# Shaping a nanobody against the nickel metallochaperone HypA

A surface that mixes small, greasy and charged side chains poses a chemical problem: a binder must cover the hydrocarbon without stranding polar groups away from water. The site on bacterial HypA, which delivers nickel during hydrogenase maturation, was such a surface, formed from a helix, strand residues and nearby loops.

Target sequence: MHESGLIQALIDTAEAEAATRRAQLVGIELRLGVLAGGSPAHLREHFEHECARRGLAGVELDIRAEPDYPGGIEITGLSLRPLAKSAP

Starting nanobody: QVQLQESGGGLVQAGGSLRLSCTYSGQISSGTIIGWFRQAPGKERETVATILVAYGVTQYADAVKGRFTISRDNAKDTVYLEMNSLKPEDTAVYYCASTRLIRLRGDIDNWGQGTQVTVSS

This is the structural model for those sequences.
Amino acid sequence: MHESGLIQALIDTAEAEAATRRAQLVGIELRLGVLAGGSPAHLREHFEHECARRGLAGVELDIRAEPDYPGGIEITGLSLRPLAKSAP
Amino acid sequence: QVQLQESGGGLVQAGGSLRLSCTYSGQISSGTIIGWFRQAPGKERETVATILVAYGVTQYADAVKGRFTISRDNAKDTVYLEMNSLKPEDTAVYYCASTRLIRLRGDIDNWGQGTQVTVSS
């Protein structure tokens, strides 16, 4: 059940980066290495549950399991939609 | 930027225990990871254990699972590595280092100076 804290950290970190860039978060790309706990299916289930709990819609999770990567879990990319503001 | 200082190394007999300390200063964010790494003479530096400081989420290398415990004390701005059931092959210089959960660009690893752990048979 360590996945709950990890999912919170992933979403909080991703949303903080999106806020810094004045953008809406629409996707997270993850790398799972040898040290990562849990399975992609379990991570996706917990991620979807937490997004629903937060009212966070439309955020895709792309999980890449890399059994040759010696590390744990890492965010390798974000998909962002800029908040529209500048007049054309 | 996180600044790091290790302490607690020393000489210990096989089967013994030792606790390393890594005192940090600077900004801690939701994605800040502090880890312990080690390098024996003639070998590559390897990951021992990591902790996601804000959330307490830990990971361990297989070689140390069940013997080592990484933990944090946020009141003292310190991360610990408690090493039990030590073996001669655990002999190395141990480093603490910081990194981030998100590594898009411009990631900087900050390293401590290292502390020697020697396990005699």

All structures and effects described here came from computer prediction, and none was measured. Residues are numbered sequentially along each chain, without an antibody numbering scheme.

In the starting model, the nanobody's CDR1 and CDR2 loops met the target helix. CDR3 reached across both helix and strand, with its Arg103 forming a salt bridge to HypA Glu74, while framework Thr47 rested on HypA Leu35. Each variant was built on the current lead, the best design up to that point, and compared with it.

## Leucine 52 to tyrosine and valine 57 to asparagine

Together, tyrosine at 52 and asparagine at 57 were predicted to destabilize the complex. In CDR2, Leu52 had packed against HypA Ala9, and Val57 against HypA Gly5 and Leu6. The variant had no reliable pose. Either a bulky ring or a polar amide might have fitted this nonpolar stretch poorly, and the pair was dropped.

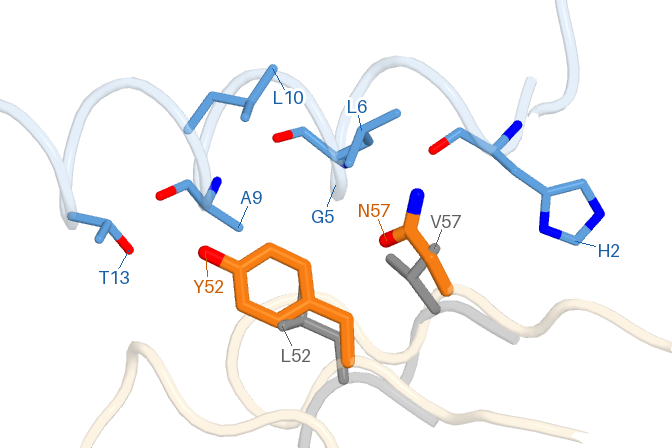
Tyr52 and Asn57 laid onto the earlier pose near HypA Gly5, Leu6 and Ala9, with old side chains gray, new ones orange and target residues blue. These views use one predicted model apiece and draw its polar contacts as dashes; only those that persist from model to model count as bonds in the text.

## Leucine 101 to aspartate

Aspartate at 101 was expected to reduce affinity greatly. Leu101 of CDR3 had nestled among HypA Ala9, Leu10, Ile73 and Ile75, with a backbone-to-backbone hydrogen bond to Ile75. The variant could not be placed confidently, probably because burying a carboxylate among hydrocarbons strips its water without compensation. Leucine stayed.

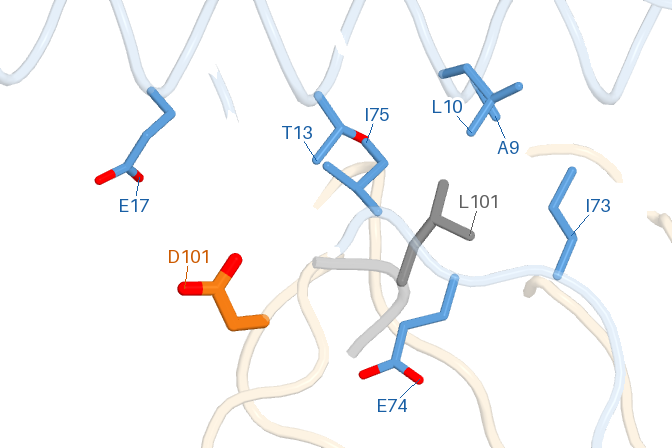
Leucine 101 to aspartate, laid onto the earlier pose beside HypA Ala9, Leu10, Ile73 and Ile75.

## Tyrosine 55 to histidine

Histidine at 55 lowered the predicted affinity. Tyr55 of CDR2 had lain against HypA Gln8 and Ala9 and hydrogen-bonded to Asp12. The new pose was uncertain, but a shorter ring may have been unable to provide both packing and reach. Tyrosine was retained.

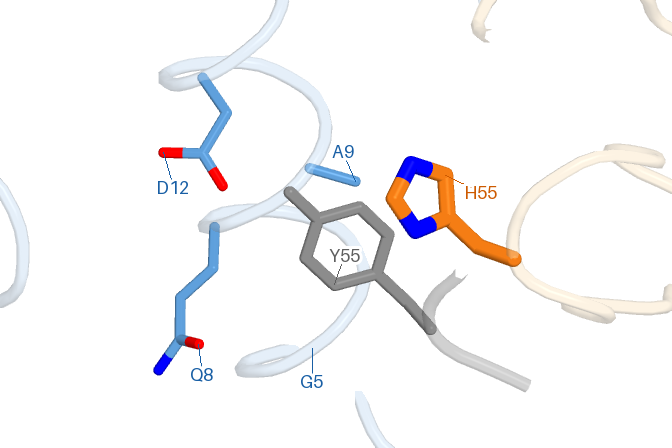
Tyrosine 55 to histidine, near HypA Gln8, Ala9 and Asp12.

## Leucine 52 to glycine

Reducing Leu52 to glycine was predicted to destabilize the complex, and no dependable pose emerged. Glycine has no side chain to cover HypA Ala9, and it may also have loosened CDR2. The starting design remained the current lead.

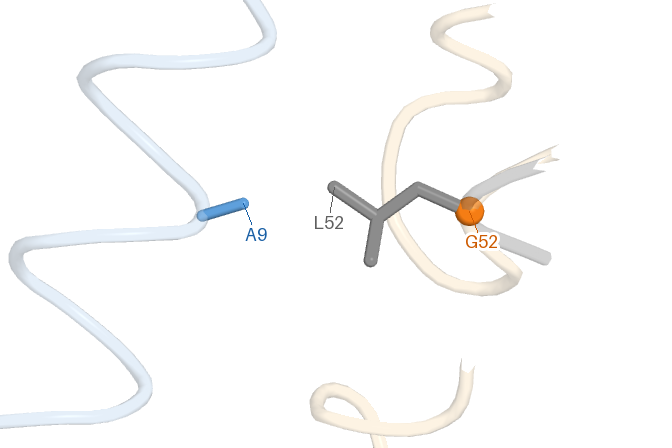
Leucine 52 to glycine, laid onto the earlier pose next to HypA Ala9.

## Serine 30 to aspartate and arginine 105 to proline

Aspartate at 30 with proline at 105 was expected to reduce affinity. Ser30 of CDR1 had hydrogen-bonded to HypA Thr13, whereas Arg105 of CDR3 had no consistent target contact. With the new pose unresolved, repulsion from HypA Asp12 and a proline-distorted CDR3 were both possible causes. Neither replacement was kept.

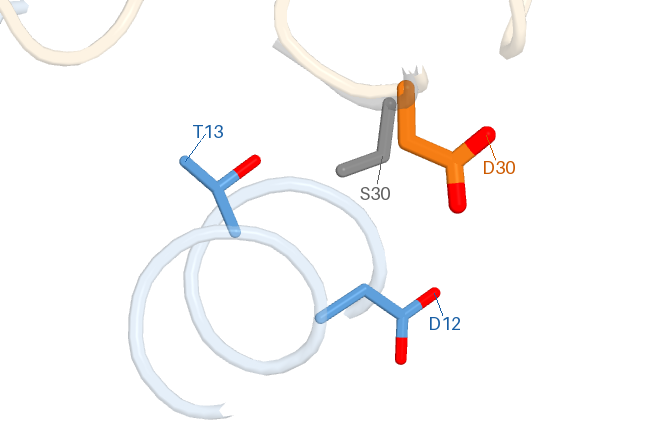
Serine 30 to aspartate, laid onto the earlier pose near HypA Asp12 and Thr13.

## Glutamine 59 to leucine

Leucine at 59 was expected to enhance affinity. Gln59 of CDR2 had only grazed HypA Leu35, Ala36, Gly72 and Ile73, whereas leucine packed against Leu35 and Gly72. A hydrocarbon side chain probably suited this nonpolar patch better than an amide. The nanobody's Gly31 also gained a backbone hydrogen bond to HypA Thr13. This variant became the current lead.

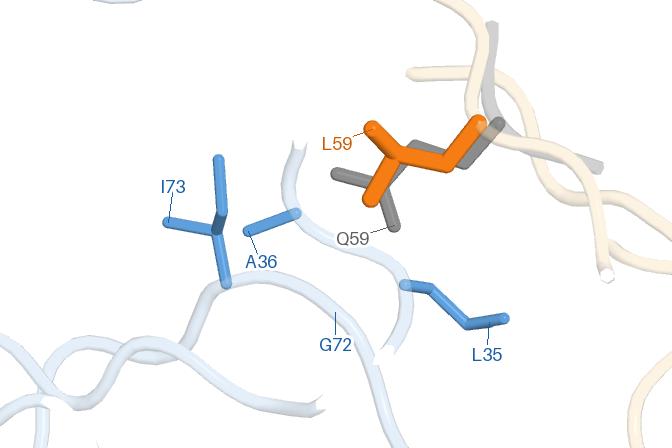
Glutamine 59 to leucine, among HypA Leu35, Ala36, Gly72 and Ile73.

## Leucine 52 to phenylalanine and leucine 101 to phenylalanine

Phenylalanines at both 52 and 101 were predicted to destabilize the complex severely. In the current lead, Leu52 just brushed HypA Leu6 and Ala9, while Leu101 filled its site between helix and strand. No trustworthy pose remained. The rings preserved hydrophobicity, so size or shape was the likelier problem, though neither position could be singled out. Both leucines stayed.

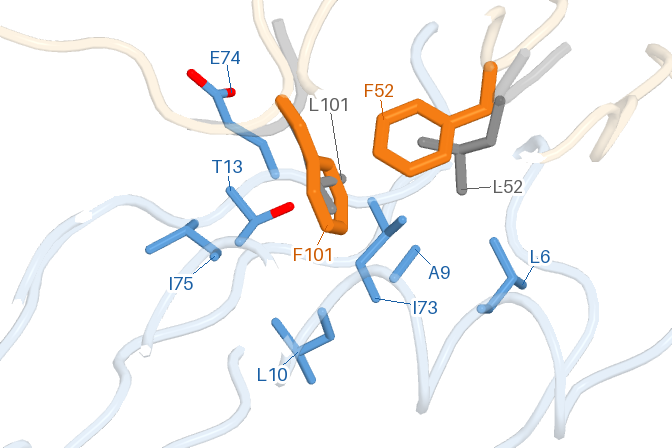
Leucines 52 and 101 to phenylalanine, near HypA Leu6, Ala9, Leu10, Ile73 and Ile75.

## Threonine 58 to glycine

Glycine at 58 left the predicted affinity essentially unchanged. Neither residue at this CDR2 position made lasting target contact. Elsewhere, the nanobody's Thr47 gained a hydrogen bond to the backbone of HypA Pro70, and its Leu52 packed on HypA Leu6, without net benefit. The replacement was not adopted.

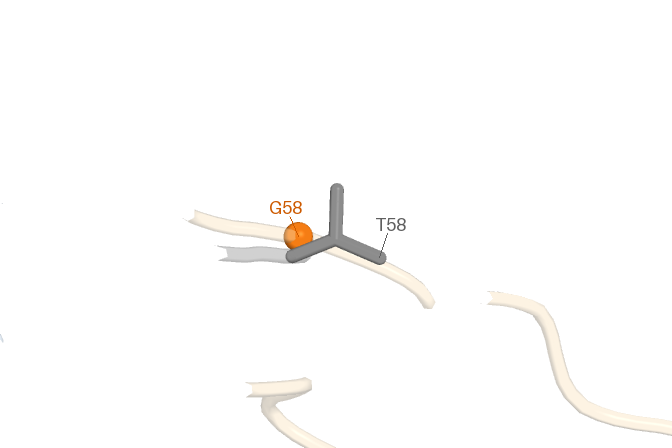
Threonine 58 to glycine, with no target residue close enough to be drawn.

## Glycine 31 to glutamine and tyrosine 55 to tryptophan

A large loss of affinity was expected from glutamine at 31 with tryptophan at 55. Gly31 of CDR1 had bonded through its backbone to HypA Thr13, and Tyr55 to HypA Asp12. The variant lacked a credible pose. Glutamine may have restricted the loop, or tryptophan, wider and without a hydroxyl, may have fitted the helix poorly. Both were discarded.

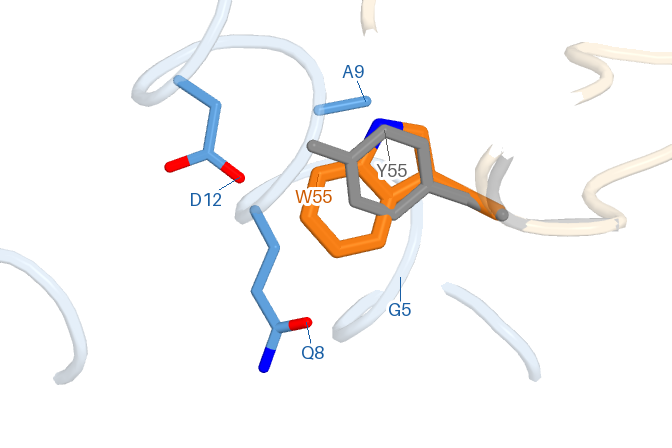
Tyrosine 55 to tryptophan, laid onto the earlier pose beside HypA Gln8, Ala9 and Asp12.

## Serine 30 to threonine and leucine 104 to isoleucine

Threonine at 30 with isoleucine at 104 was predicted to destabilize the complex. Thr30 kept serine's hydrogen bond to HypA Thr13 and added packing on Asp12. In CDR3, Leu104 had skimmed HypA Glu17 and Arg21, and isoleucine skimmed only Glu17. These small shifts did not explain the loss, and the current lead stood.

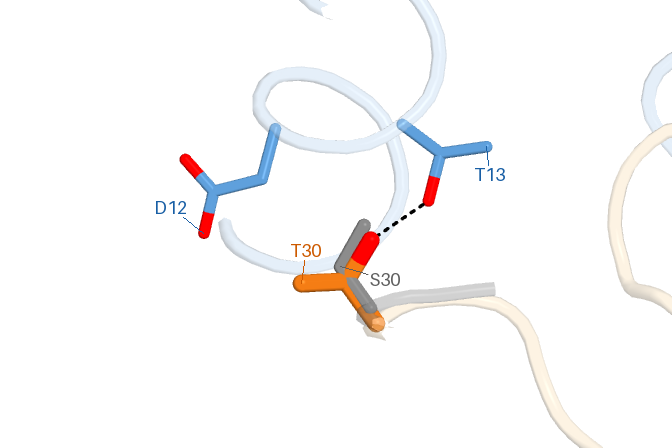
Serine 30 to threonine, next to HypA Asp12 and Thr13.

## Serine 30 to asparagine and isoleucine 102 to leucine

Asparagine at 30 with leucine at 102 was predicted to stabilize the complex. In CDR3, Leu102 kept isoleucine's packing on HypA Thr13, Ile75 and Leu78 and also reached Glu17. Asn30 made no persistent contact, and the hydrogen bonds from nanobody positions 30 and 31 to HypA Thr13 disappeared. Broader packing may have outweighed those bonds, although the two effects were not separated. Both replacements entered the current lead.

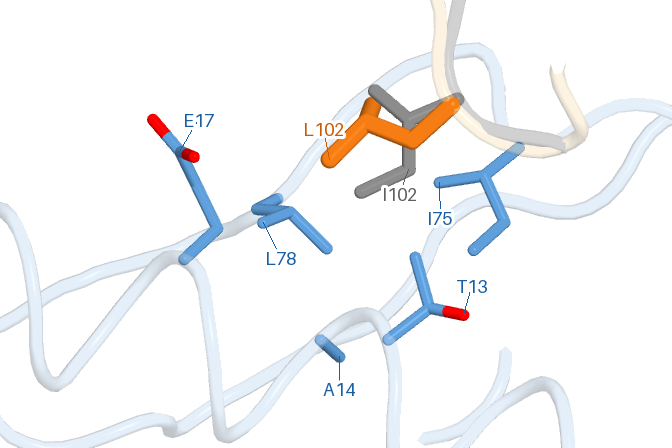
Isoleucine 102 to leucine, among HypA Thr13, Glu17, Ile75 and Leu78.

## Alanine 54 to arginine

Arginine at 54 was expected to enhance affinity. Neither alanine nor arginine held a steady target contact from this CDR2 position, although the nanobody's Asn30 now packed on HypA Asp12. Direct contacts therefore gave no clear explanation; longer-range attraction to the acidic helix was one possibility. Arg54 was carried forward.

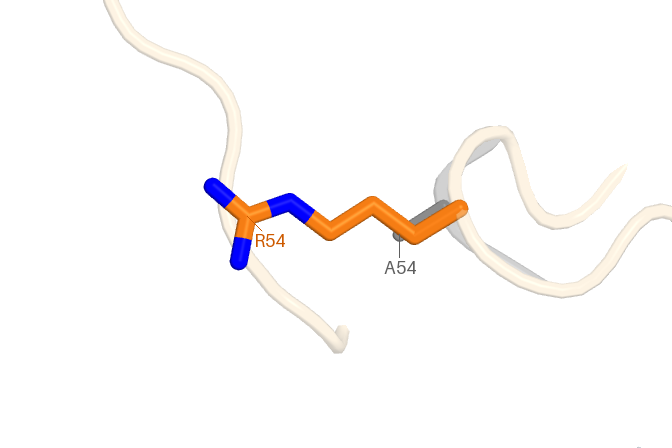
Alanine 54 to arginine, with no target residue near enough to appear.

## Glycine 31 to proline and leucine 101 to isoleucine

With proline at 31 and isoleucine at 101, the predicted stability of the complex fell sharply. Gly31 had only lightly touched HypA Thr13, while Leu101 had retained its packing and its backbone bond to HypA Ile75. The pose became uncertain. Proline could have kinked CDR1, or isoleucine's branch near the backbone could have spoiled the fit. The pair was set aside.

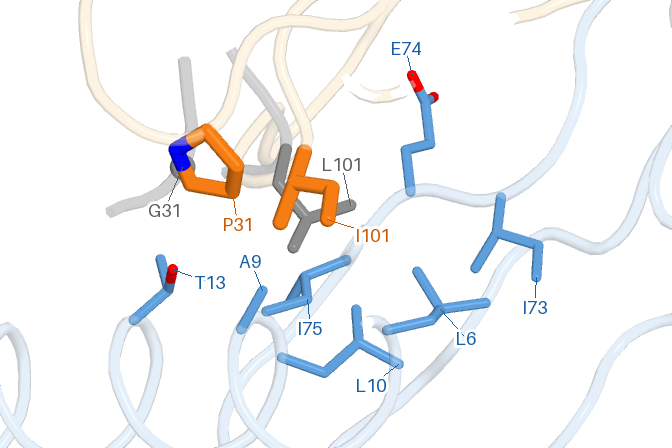
Leucine 101 to isoleucine and glycine 31 to proline, with HypA Ala9, Leu10, Thr13, Ile73 and Ile75.

## Tyrosine 55 to arginine and threonine 58 to isoleucine

Arginine at 55 with isoleucine at 58 was expected to reduce affinity greatly. Arg55 still packed on HypA Gln8 and Ala9, hydrogen-bonded to Gln8 and formed a salt bridge with Asp12. However, it lost tyrosine's packing on Asp12 and lay close to the nanobody's own Arg54, so repulsion may have offset the new bonds. Ile58 lost threonine's faint contact with HypA Met1 and may also have contributed. Neither was retained.

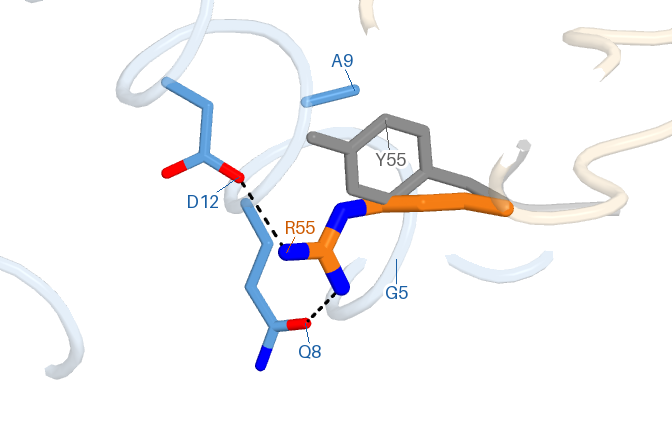
Tyrosine 55 to arginine, beside HypA Gln8, Ala9 and Asp12.

## Leucine 59 to asparagine

Asparagine at 59 was predicted to destabilize the complex. In the current lead, Leu59 covered HypA Met1, Leu35, Ala36, Gly72 and Ile73. Asparagine packed only on Leu35 and hydrogen-bonded to the backbone of HypA Gly37, while the nanobody's Gly31 regained its bond to HypA Thr13. As with glutamine, an amide seemed a poor substitute for nonpolar coverage, so leucine remained.

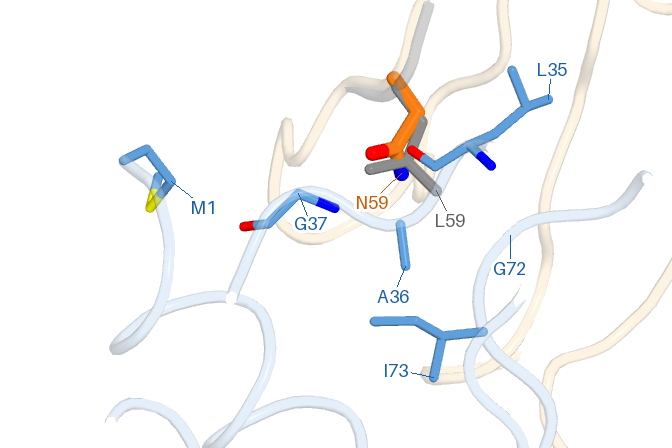
Leucine 59 to asparagine, near HypA Met1, Leu35, Ala36, Gly37, Gly72 and Ile73.

## Asparagine 30 to isoleucine and leucine 102 to isoleucine

Isoleucines at 30 and 102 brought a steep drop in expected affinity. Ile30 added packing on HypA Thr13 to that on Asp12, and the nanobody's Val57 reached HypA Met1. However, Ile102 no longer packed on HypA Glu17, and neither did the neighboring Leu104. This was consistent with a preference for leucine at 102, though Ile30 could have shared responsibility. The current lead was unchanged.

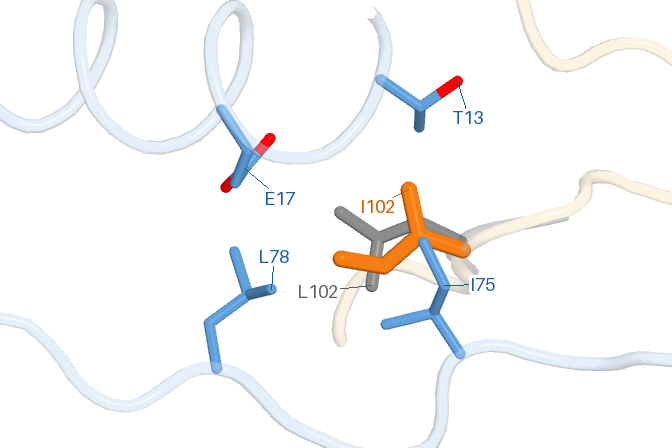
Leucine 102 to isoleucine, with HypA Thr13, Glu17, Ile75 and Leu78.

## Glycine 31 to glutamine

On its own, glutamine at 31 was expected to reduce affinity. It packed on HypA Thr13, which glycine had only grazed, and the nanobody's Thr47 bonded to the backbone of HypA Pro70. Yet Asn30 lost its packing on HypA Asp12, and Leu104 its packing on HypA Glu17. The added side chain may have nudged the nanobody out of position. Glycine was kept.

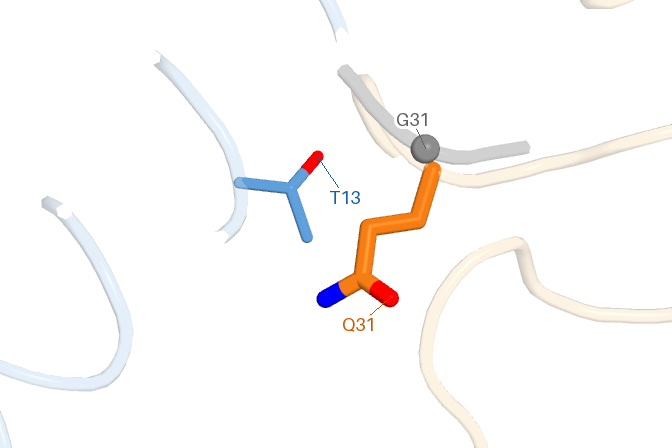
Glycine 31 to glutamine, next to HypA Thr13.

## The resulting design and the preferences of HypA

The best design combined glutamine 59 to leucine, serine 30 to asparagine, isoleucine 102 to leucine and alanine 54 to arginine. Its predicted affinity was far above that of the starting nanobody, and its interface was modelled with confidence.

Final nanobody: QVQLQESGGGLVQAGGSLRLSCTYSGQISNGTIIGWFRQAPGKERETVATILVRYGVTLYADAVKGRFTISRDNAKDTVYLEMNSLKPEDTAVYYCASTRLLRLRGDIDNWGQGTQVTVSS

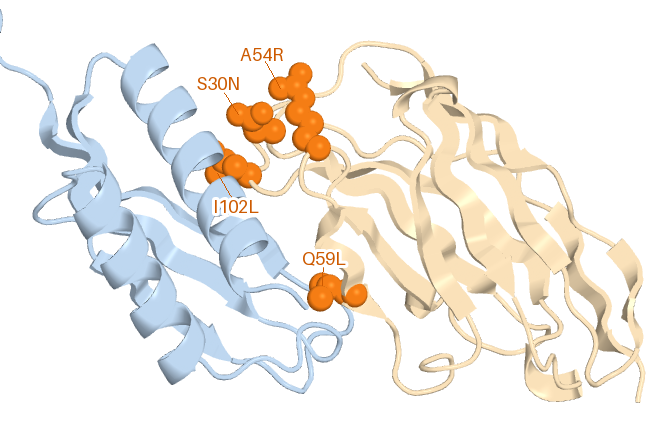
The whole final complex, with HypA pale blue, the nanobody pale orange and side chains that differ from the start as orange spheres.

The predictions favored medium-sized aliphatic side chains at the heart of the interface. Leu101 sat between the target's helix and strand, Leu102 spanned from HypA Thr13 and Glu17 to Ile75 and Leu78, and Leu59 covered the patch around HypA Leu35. Thr47, Leu52, Val57 and Leu104 supplied the surrounding packing.

Along the helix, the models favored Tyr55, which combined ring packing with a hydrogen bond to HypA Asp12, and a compact glycine at 31. Arg54 helped without steady contact, while Asn30 was supported only in combination with Leu102.

The predictions argued against a carboxylate at 101, an amide at 59, glycine at 52, histidine at 55 and glutamine at 31. Aromatic rings at 52 or 101 and adjacent arginines at 54 and 55 were also suspect, though tested only in paired replacements. Overall, the models favored well-fitted nonpolar coverage of this site over additional hydrogen bonds.